Edits to a minibinder against AP-4-A phosphorylase

The target is AP-4-A phosphorylase from the Microgenomates group.

Target sequence: MHNHAPHNYNCPLCLAIQGIESDATMMKQADIFYRDDLVMAAINSKFIGNNPGHIIVFPVTHYENLYDLPEKEGNRIMNIAKEITLALKEIRKCDGTMILQNNEPASGQHAFHYHLHIFPRFEGDELHANMSDSRVATPEERKPFSSAMKEYFNK

Starting binder sequence: MTLKEKMKEFLKLKGINPDDVELLIQNLTKESALVNVKFKNGKYKFFLILDKEEFMENVGKGKEKVKEV

In silico complex, binder last:
């Protein structure tokens, strides 16, 4: 077992999945632009580097990391990630997309619930060099990004 | 005057020569846009316009309706 969550871990993604807005999670319900029976997708609460408005995709059932993720959830996550990358190409006119997922603290996992990050990328954007530069964006800053994704997924 | 032209006016007021940057307008919603400003050294800044009409009306009047994000 390679789980690192402390005893009585109050998972911020599980709180968001339950519809809870509180100091225990940075995610607002308005950040969420997609949900089905297996997965949820939202605008990330933090803007990282020079990359505002990136997405996370995560299972509705709590699995801490890739090692515990069932095949069915994994397949759905990748299918939804494909749709999200196409949306980003259209909305953000990015030169590419990057997907990453961290397992365990040594790799940079800080929330102990599996989540796939999806970034719009621009030639020369230096995201890797600025990955540690982050801030919590306000709900007002995040809303245009989630609204754009909602429009895309709802036509 | 276009949003891009108005953004160039805003940048000039901020001491940024518009001829030294590339602008990419990402229209997020009917009301909002994200402007990606790419400098010659390869660095980026993103400016979030929460209300395009308000921004167009107020640039140059000392009322800035844009957030660097």
């Amino acid at each position: 077992m390679h789980n690192h969550a402390p005893h009585n871990y109050n998972c911020p993604l599980c709180l968001a999945i339950q519809g809870i807005e509180s100091d225990a999670t940075m995610m607002k319900q308005a950040d969420i632009f997609y949900r089905d029976d297996l997965v949820m997708a939202a605008i990330n609460s933090k803007f990282i580097g020079n990359n505002p408005g990136h997405i996370i995709v995560f299972p509705v059932t709590h699995y801490e990391n890739l090692y515990d993720l069932p095949e069915k959830e994994g397949n759905r996550i990748m299918n939804i990630a494909k749709e999200i990358t196409l949306a980003l190409k259209e909305i953000r006119k990015c030169d590419g997309t990057m997907i990453l997922q961290n397992n365990e603290p040594a790799s940079g996992q800080h929330a102990f619930h599996y989540h796939l990050h999806i970034f719009p990328r621009f030639e020369g954007d230096e995201l890797h060099a600025n990955m540690s530069d982050s801030r919590v964006a306000t709900p007002e800053e995040r809303k245009p990004f989630s609204s754009a994704m909602k429009e895309y997924f709802n036509k | 005057m276009t949003l891009k032209e108005k953004m160039k006016e805003f940048l000039k007021l901020k001491g940024i020569n518009p001829d030294d940057v590339e602008l990419l307008i990402q229209n997020l919603t009917k009301e909002s846009a994200l402007v990606n400003v790419k400098f010659k050294n390869g660095k980026y800044k993103f400016f979030l316009i929460l209300d395009k009409e308000e921004f167009m009306e107020n640039v140059g009047k000392g009322k800035e309706k844009v957030k660097e994000v």

All structures and binding changes described here are computational predictions, not experimental observations.

The first step combines Leu50Phe and Val69Tyr, and ranks better than the starting design. In a binder loop, Phe50 extends the leucine's contact with target Glu140 to Glu141. At the end of the fourth strand, Tyr69 keeps the valine's packing against target Phe47 and Pro52, adds Asn50 and forms a hydrogen bond to Glu141. Binder Lys65 also gains a salt bridge to Glu140, although a few neighboring contacts lapse. The larger rings probably cover this partly polar surface more fully, but their contributions cannot be separated. Both enter the baseline.

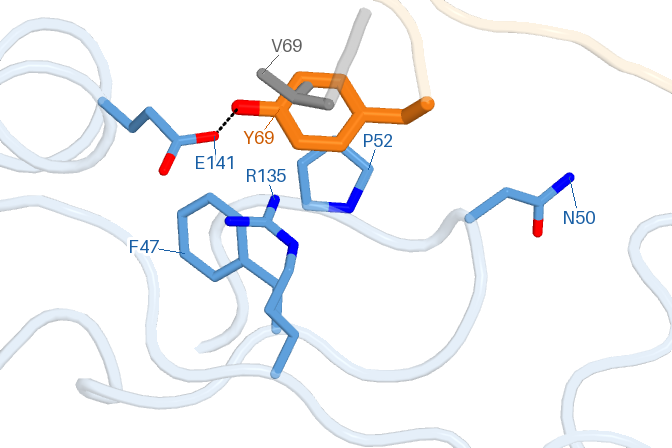
Val69Tyr beside target Phe47, Asn50, Pro52, Arg135 and Glu141, with the old side chain gray, the new one orange and target residues blue. Dashes in these pictures mark polar contacts in a single prediction; the text goes by what most predictions agree on, which may be fewer bonds.

The next step makes Pro18Val, Leu24Tyr, Thr29Asp and Phe50Asp, which together are expected to reduce affinity sharply. Asp50 puts a negative charge near target Glu140 where a ring had packed, and the salt bridge from binder Lys65 disappears. Asp29 only grazes target Ser147, on which the threonine rested, and Tyr24 loses the leucine's contact with target Lys93. Position 18 stays clear of the target. Charge repulsion is a plausible cause, though no edit is isolated. The baseline stands.

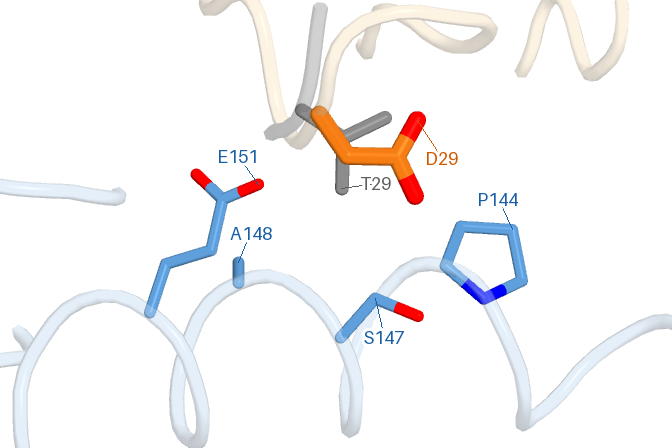
Thr29Asp with target Pro144, Ser147, Ala148 and Glu151.

With Leu24Phe and Leu34His, the design ranks far worse than the baseline. Phe24, in the first strand, no longer reaches target Lys93. His34, in the second, still lies against target Pro52 and Phe145, but brings a polar ring to a nonpolar patch that probably suits leucine better. Binder Tyr44 also loses a backbone hydrogen bond to target Asn50. Either edit could be responsible, and neither is kept.

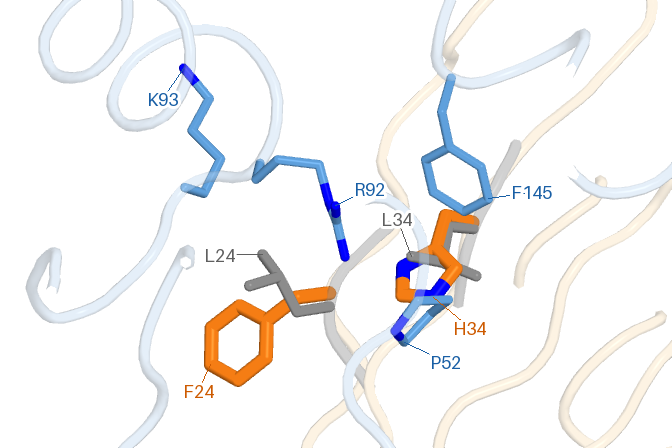
Leu34His and Leu24Phe with target Pro52, Arg92, Lys93 and Phe145.

Phe47Tyr, in the binder's third strand, leaves the ranking about the same. Neither ring makes lasting contact with the target, so the added hydroxyl apparently has no partner there. The baseline retains phenylalanine.

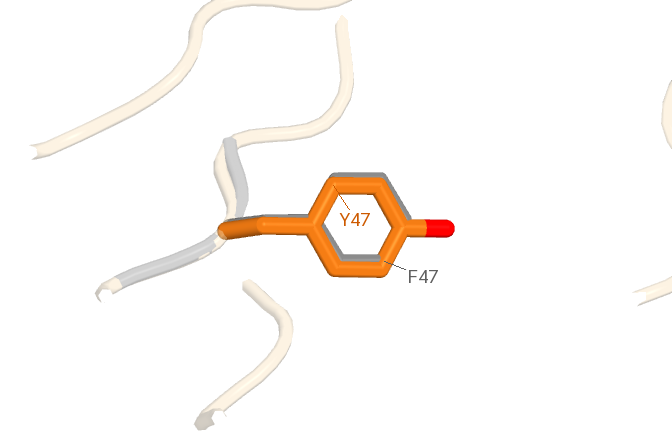
Phe47Tyr in the binder, with no target residue close enough to be drawn.

Gly42Ile ranks worse and is dropped. Both residues only brush target Glu123 and Gly124, so the contacts do not explain the result. The binder may need a backbone shape at the start of its third strand that glycine adopts more easily than a branched residue.

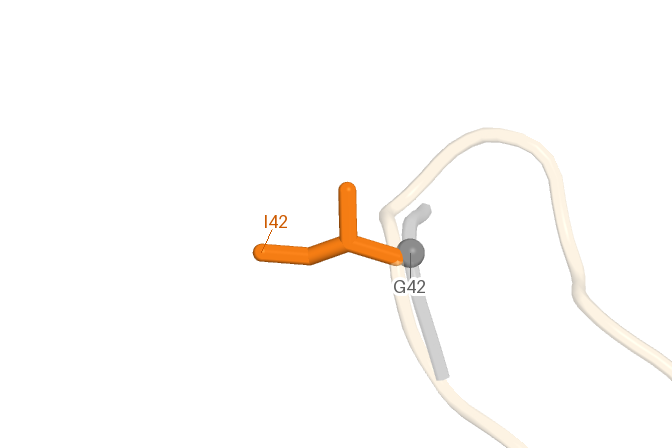
Gly42Ile, with no target residue near enough to be shown.

Tyr44Arg is expected to enhance affinity. The tyrosine, in the third strand, packed against target Phe122 and Asp125 and made a backbone hydrogen bond to Asn50. Arginine keeps that bond and the Phe122 contact, while adding a salt bridge to target Asp95 and a hydrogen bond to the Glu123 backbone. Its long, positively charged side chain appears well matched to an aromatic residue set among acidic ones. Arg44 joins the baseline.

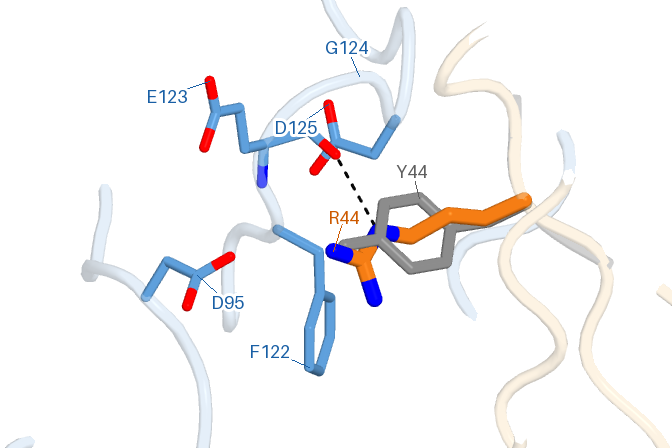
Tyr44Arg among target Asp95, Phe122, Glu123, Gly124 and Asp125.

A step combining Asn36Asp, Arg44Glu, Leu48Asn and Tyr69Ala ranks far worse. No reliable bound arrangement is predicted, so only the former contacts can be described. The edits reverse the charge facing target Asp95, make a polar residue of the leucine that lay on target Pro144 and Phe145, and remove the ring bonded to target Glu141. Binder Asn36 had only skimmed target Phe122. The loss cannot be apportioned from this step, and all four edits are discarded.

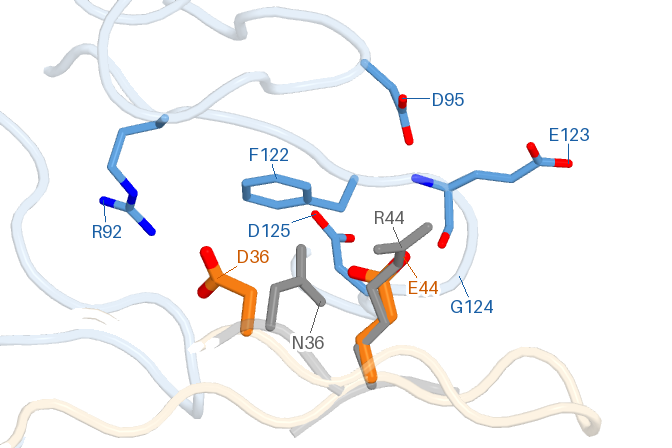
Arg44Glu and Asn36Asp, with the variant laid onto the earlier design's pose, near target Arg92, Asp95, Phe122 and Asp125.

For Lys67Tyr, in the fourth strand, the prediction is reduced affinity. Tyrosine preserves the packing on target Glu141 and removes a positive charge near target Arg135, and other binder residues gain contacts, so the direct contacts do not account for the decline. One possibility is that lysine's attraction to the nearby target glutamates outweighs its repulsion from Arg135. Lys67 stays.

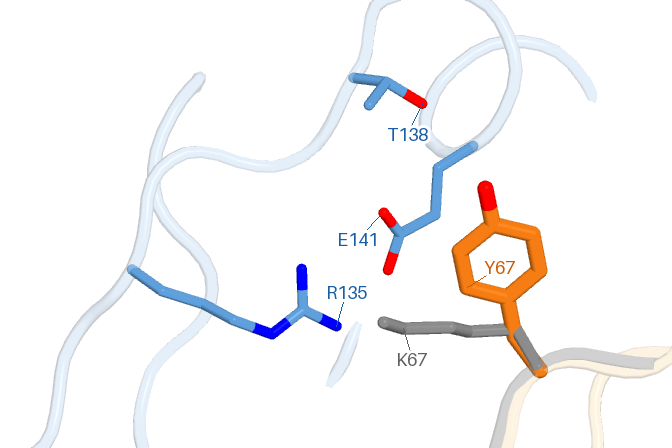
Lys67Tyr with target Arg135, Thr138 and Glu141.

Ser32Tyr makes no appreciable difference to the ranking. Both side chains rest on target Pro144 from a binder loop, and added contacts from binder Thr29 to target Ala148 and Glu151 bring no net gain. The site seems to tolerate bulk without rewarding it, and serine is retained.

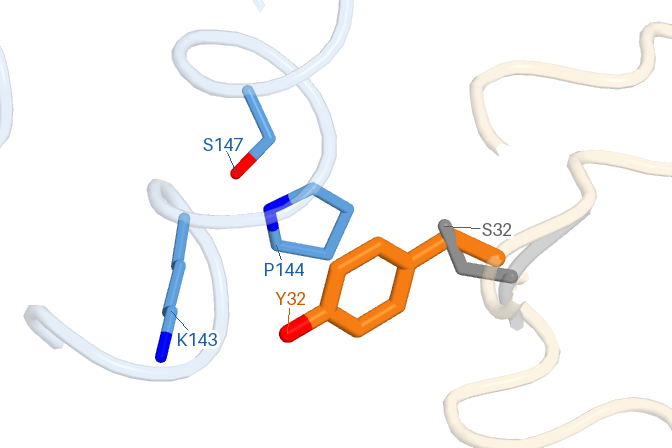
Ser32Tyr beside target Lys143, Pro144 and Ser147.

Leu34Tyr ranks worse than the baseline. The tyrosine holds the leucine's contacts with target Pro52 and Phe145 and also reaches Arg92, but binder Arg44 loses its backbone hydrogen bond to target Asn50. The variant containing His34 lost the corresponding bond, which suggests that a polar ring here disturbs the seating of the adjacent strand. The edit is not kept.

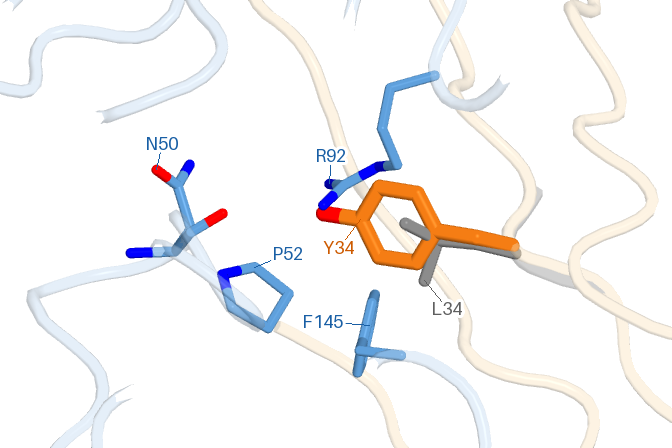
Leu34Tyr with target Asn50, Pro52, Arg92 and Phe145.

Together, Asn27Asp, Leu34Val, Phe50Leu and Tyr69Val are expected to reduce affinity. Val34 falls short of target Pro52, Leu50 gives up Glu141, and Val69 loses both the packing on target Phe47 and the hydrogen bond to Glu141. Position 27 remains at the margin, near target Ile91. The smaller side chains probably leave the surface less well covered, consistent with the first step, two of whose edits are undone here. The baseline is unchanged.

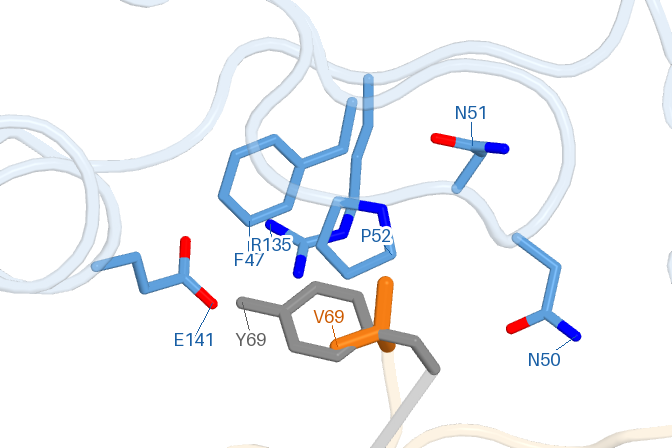
Tyr69Val with target Phe47, Asn50, Pro52, Arg135 and Glu141.

After Asn27Leu, in the first strand, the design ranks about level with the baseline. Leucine, like asparagine, scarcely meets target Ile91, so the extra hydrophobic surface seems to go unused. Asparagine remains.

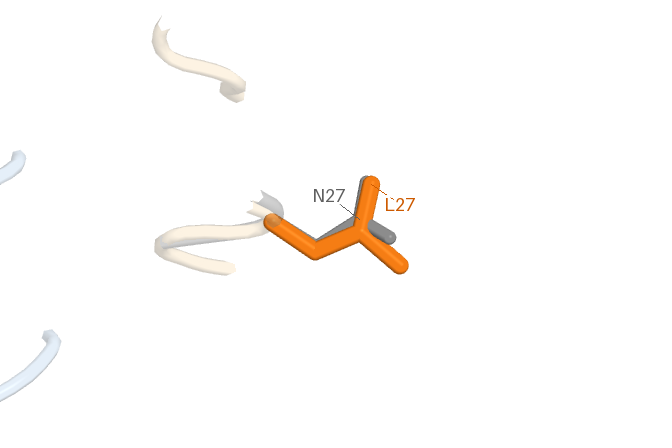
Asn27Leu, with no target residue within drawing range.

Asn36Trp also leaves predicted affinity essentially unchanged. From the second strand, tryptophan packs on target Phe122, which asparagine only skimmed, and on Asp125. Binder Arg44, however, loses its own Phe122 contact and its salt bridge to target Asp95. The two large side chains may compete for one site, with gains and losses cancelling. The edit is not carried forward.

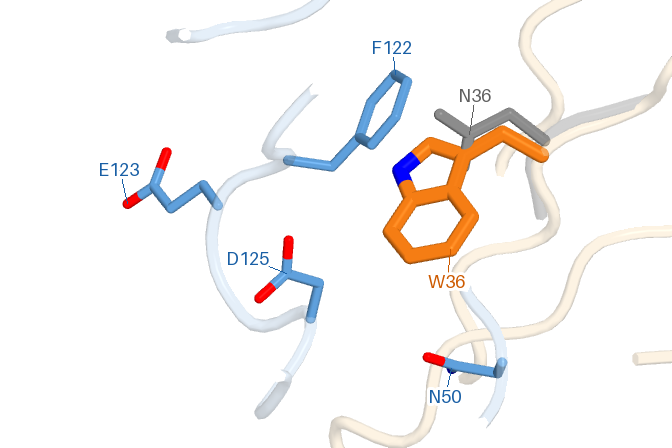
Asn36Trp with target Asn50, Phe122, Glu123 and Asp125.

Pairing Glu31Asp with Lys67Tyr gives a design that ranks worse. Binder loop position 31 has no stable target contact with either acid, and Tyr67 again packs on target Glu141. The contacts and outcome mirror those of Lys67Tyr alone, so losing the lysine is the likely cause. Both edits are set aside.

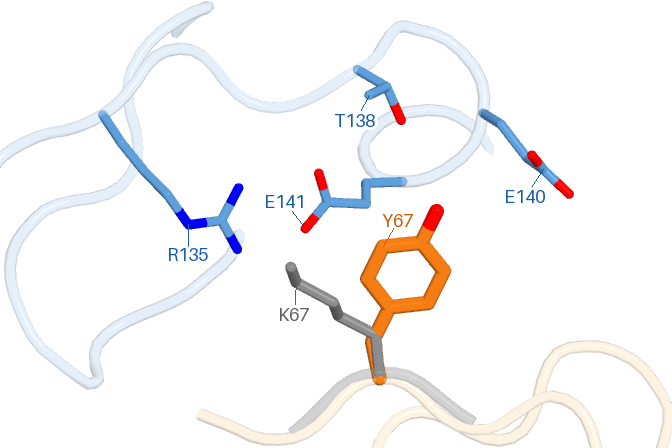
Lys67Tyr with target Arg135, Thr138, Glu140 and Glu141.

Arg44Glu on its own is expected to reduce affinity greatly, and again no dependable complex is predicted. Glutamate cannot replace arginine's salt bridge to target Asp95 and would probably be repelled by that acidic region. This edit would therefore suffice to explain the earlier four-edit variant that contained it. Arg44 is retained.

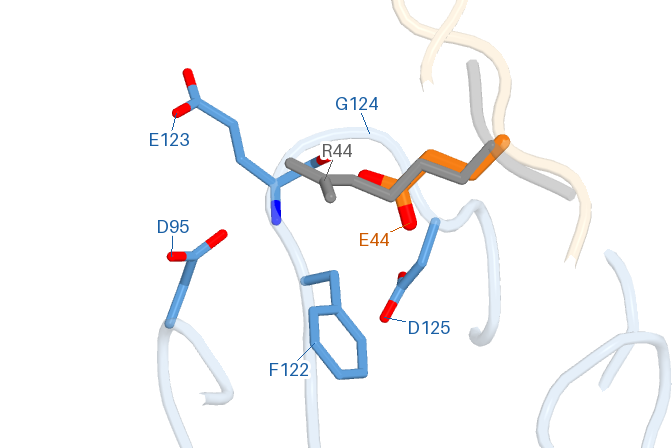
Arg44Glu, with the variant laid onto the earlier design's pose, near target Asp95, Phe122, Glu123 and Asp125.

The combination of Glu22Lys, Leu24Ile, Asn36Asp and Asn41Asp ranks better and becomes the baseline. The edited side chains explain little: positions 22 and 41 stay away from the target, while 24 and 36 still only graze target Lys93 and Phe122, respectively. Elsewhere, binder Ile25 gains a backbone hydrogen bond to Lys93, and binder Leu28 packs on target Ala148. Isoleucine favors strand conformations and may help align the first strand, but no single edit can be credited.

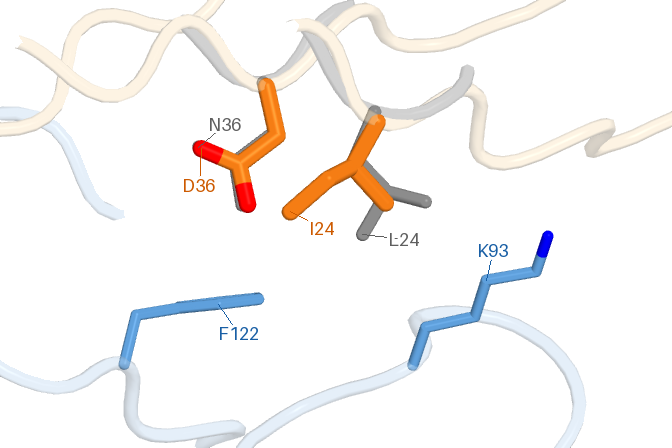
Leu24Ile and Asn36Asp with target Lys93 and Phe122.

This design is the best overall. It carries Glu22Lys, Leu24Ile, Asn36Asp, Asn41Asp, Tyr44Arg, Leu50Phe and Val69Tyr, ranks far better than the start, and has a confidently predicted interface.

Final binder sequence: MTLKEKMKEFLKLKGINPDDVKLIIQNLTKESALVDVKFKDGKRKFFLIFDKEEFMENVGKGKEKVKEY

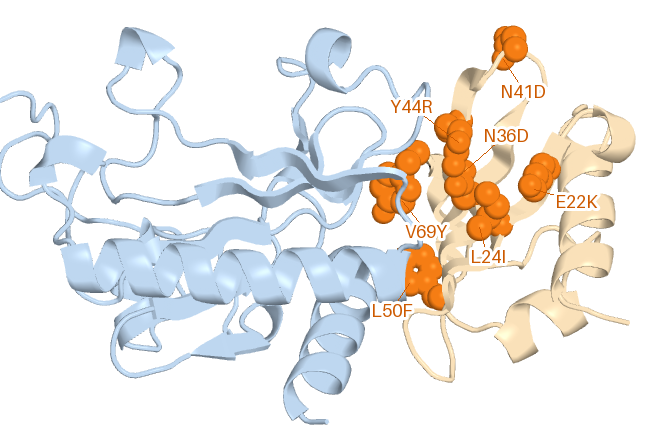
The whole final complex, with the target pale blue, the binder pale orange and side chains that differ from the start as orange spheres.

The predictions favor a binder with a nonpolar center and well-matched polar contacts around it. Binder Leu28, Leu34 and Leu48 cover the target patch formed by Pro52, Pro144 and Phe145, and leucine fares best of the residues tried at 34. Arginine is preferred at binder position 44, where it spans target Phe122 and Asp95. Binder Phe50 and Tyr69, favored as a pair, supply aromatic packing, with Tyr69 hydrogen bonding to target Glu141 and binder Lys65 and Lys67 lying by the Glu140 and Glu141 pair. Along the binder's first strand, Ile25 and Gln26 form hydrogen bonds to target Lys93 and Arg92, respectively.

The predictions most clearly disfavor a negative charge at binder position 44, and also count against tyrosine at 34 or 67 and isoleucine in place of Gly42. Aspartate at 50 and aromatic rings at 24 are suspect, although they appear only alongside other edits. Larger side chains at binder positions 27, 32, 36 and 47 bring no predicted benefit.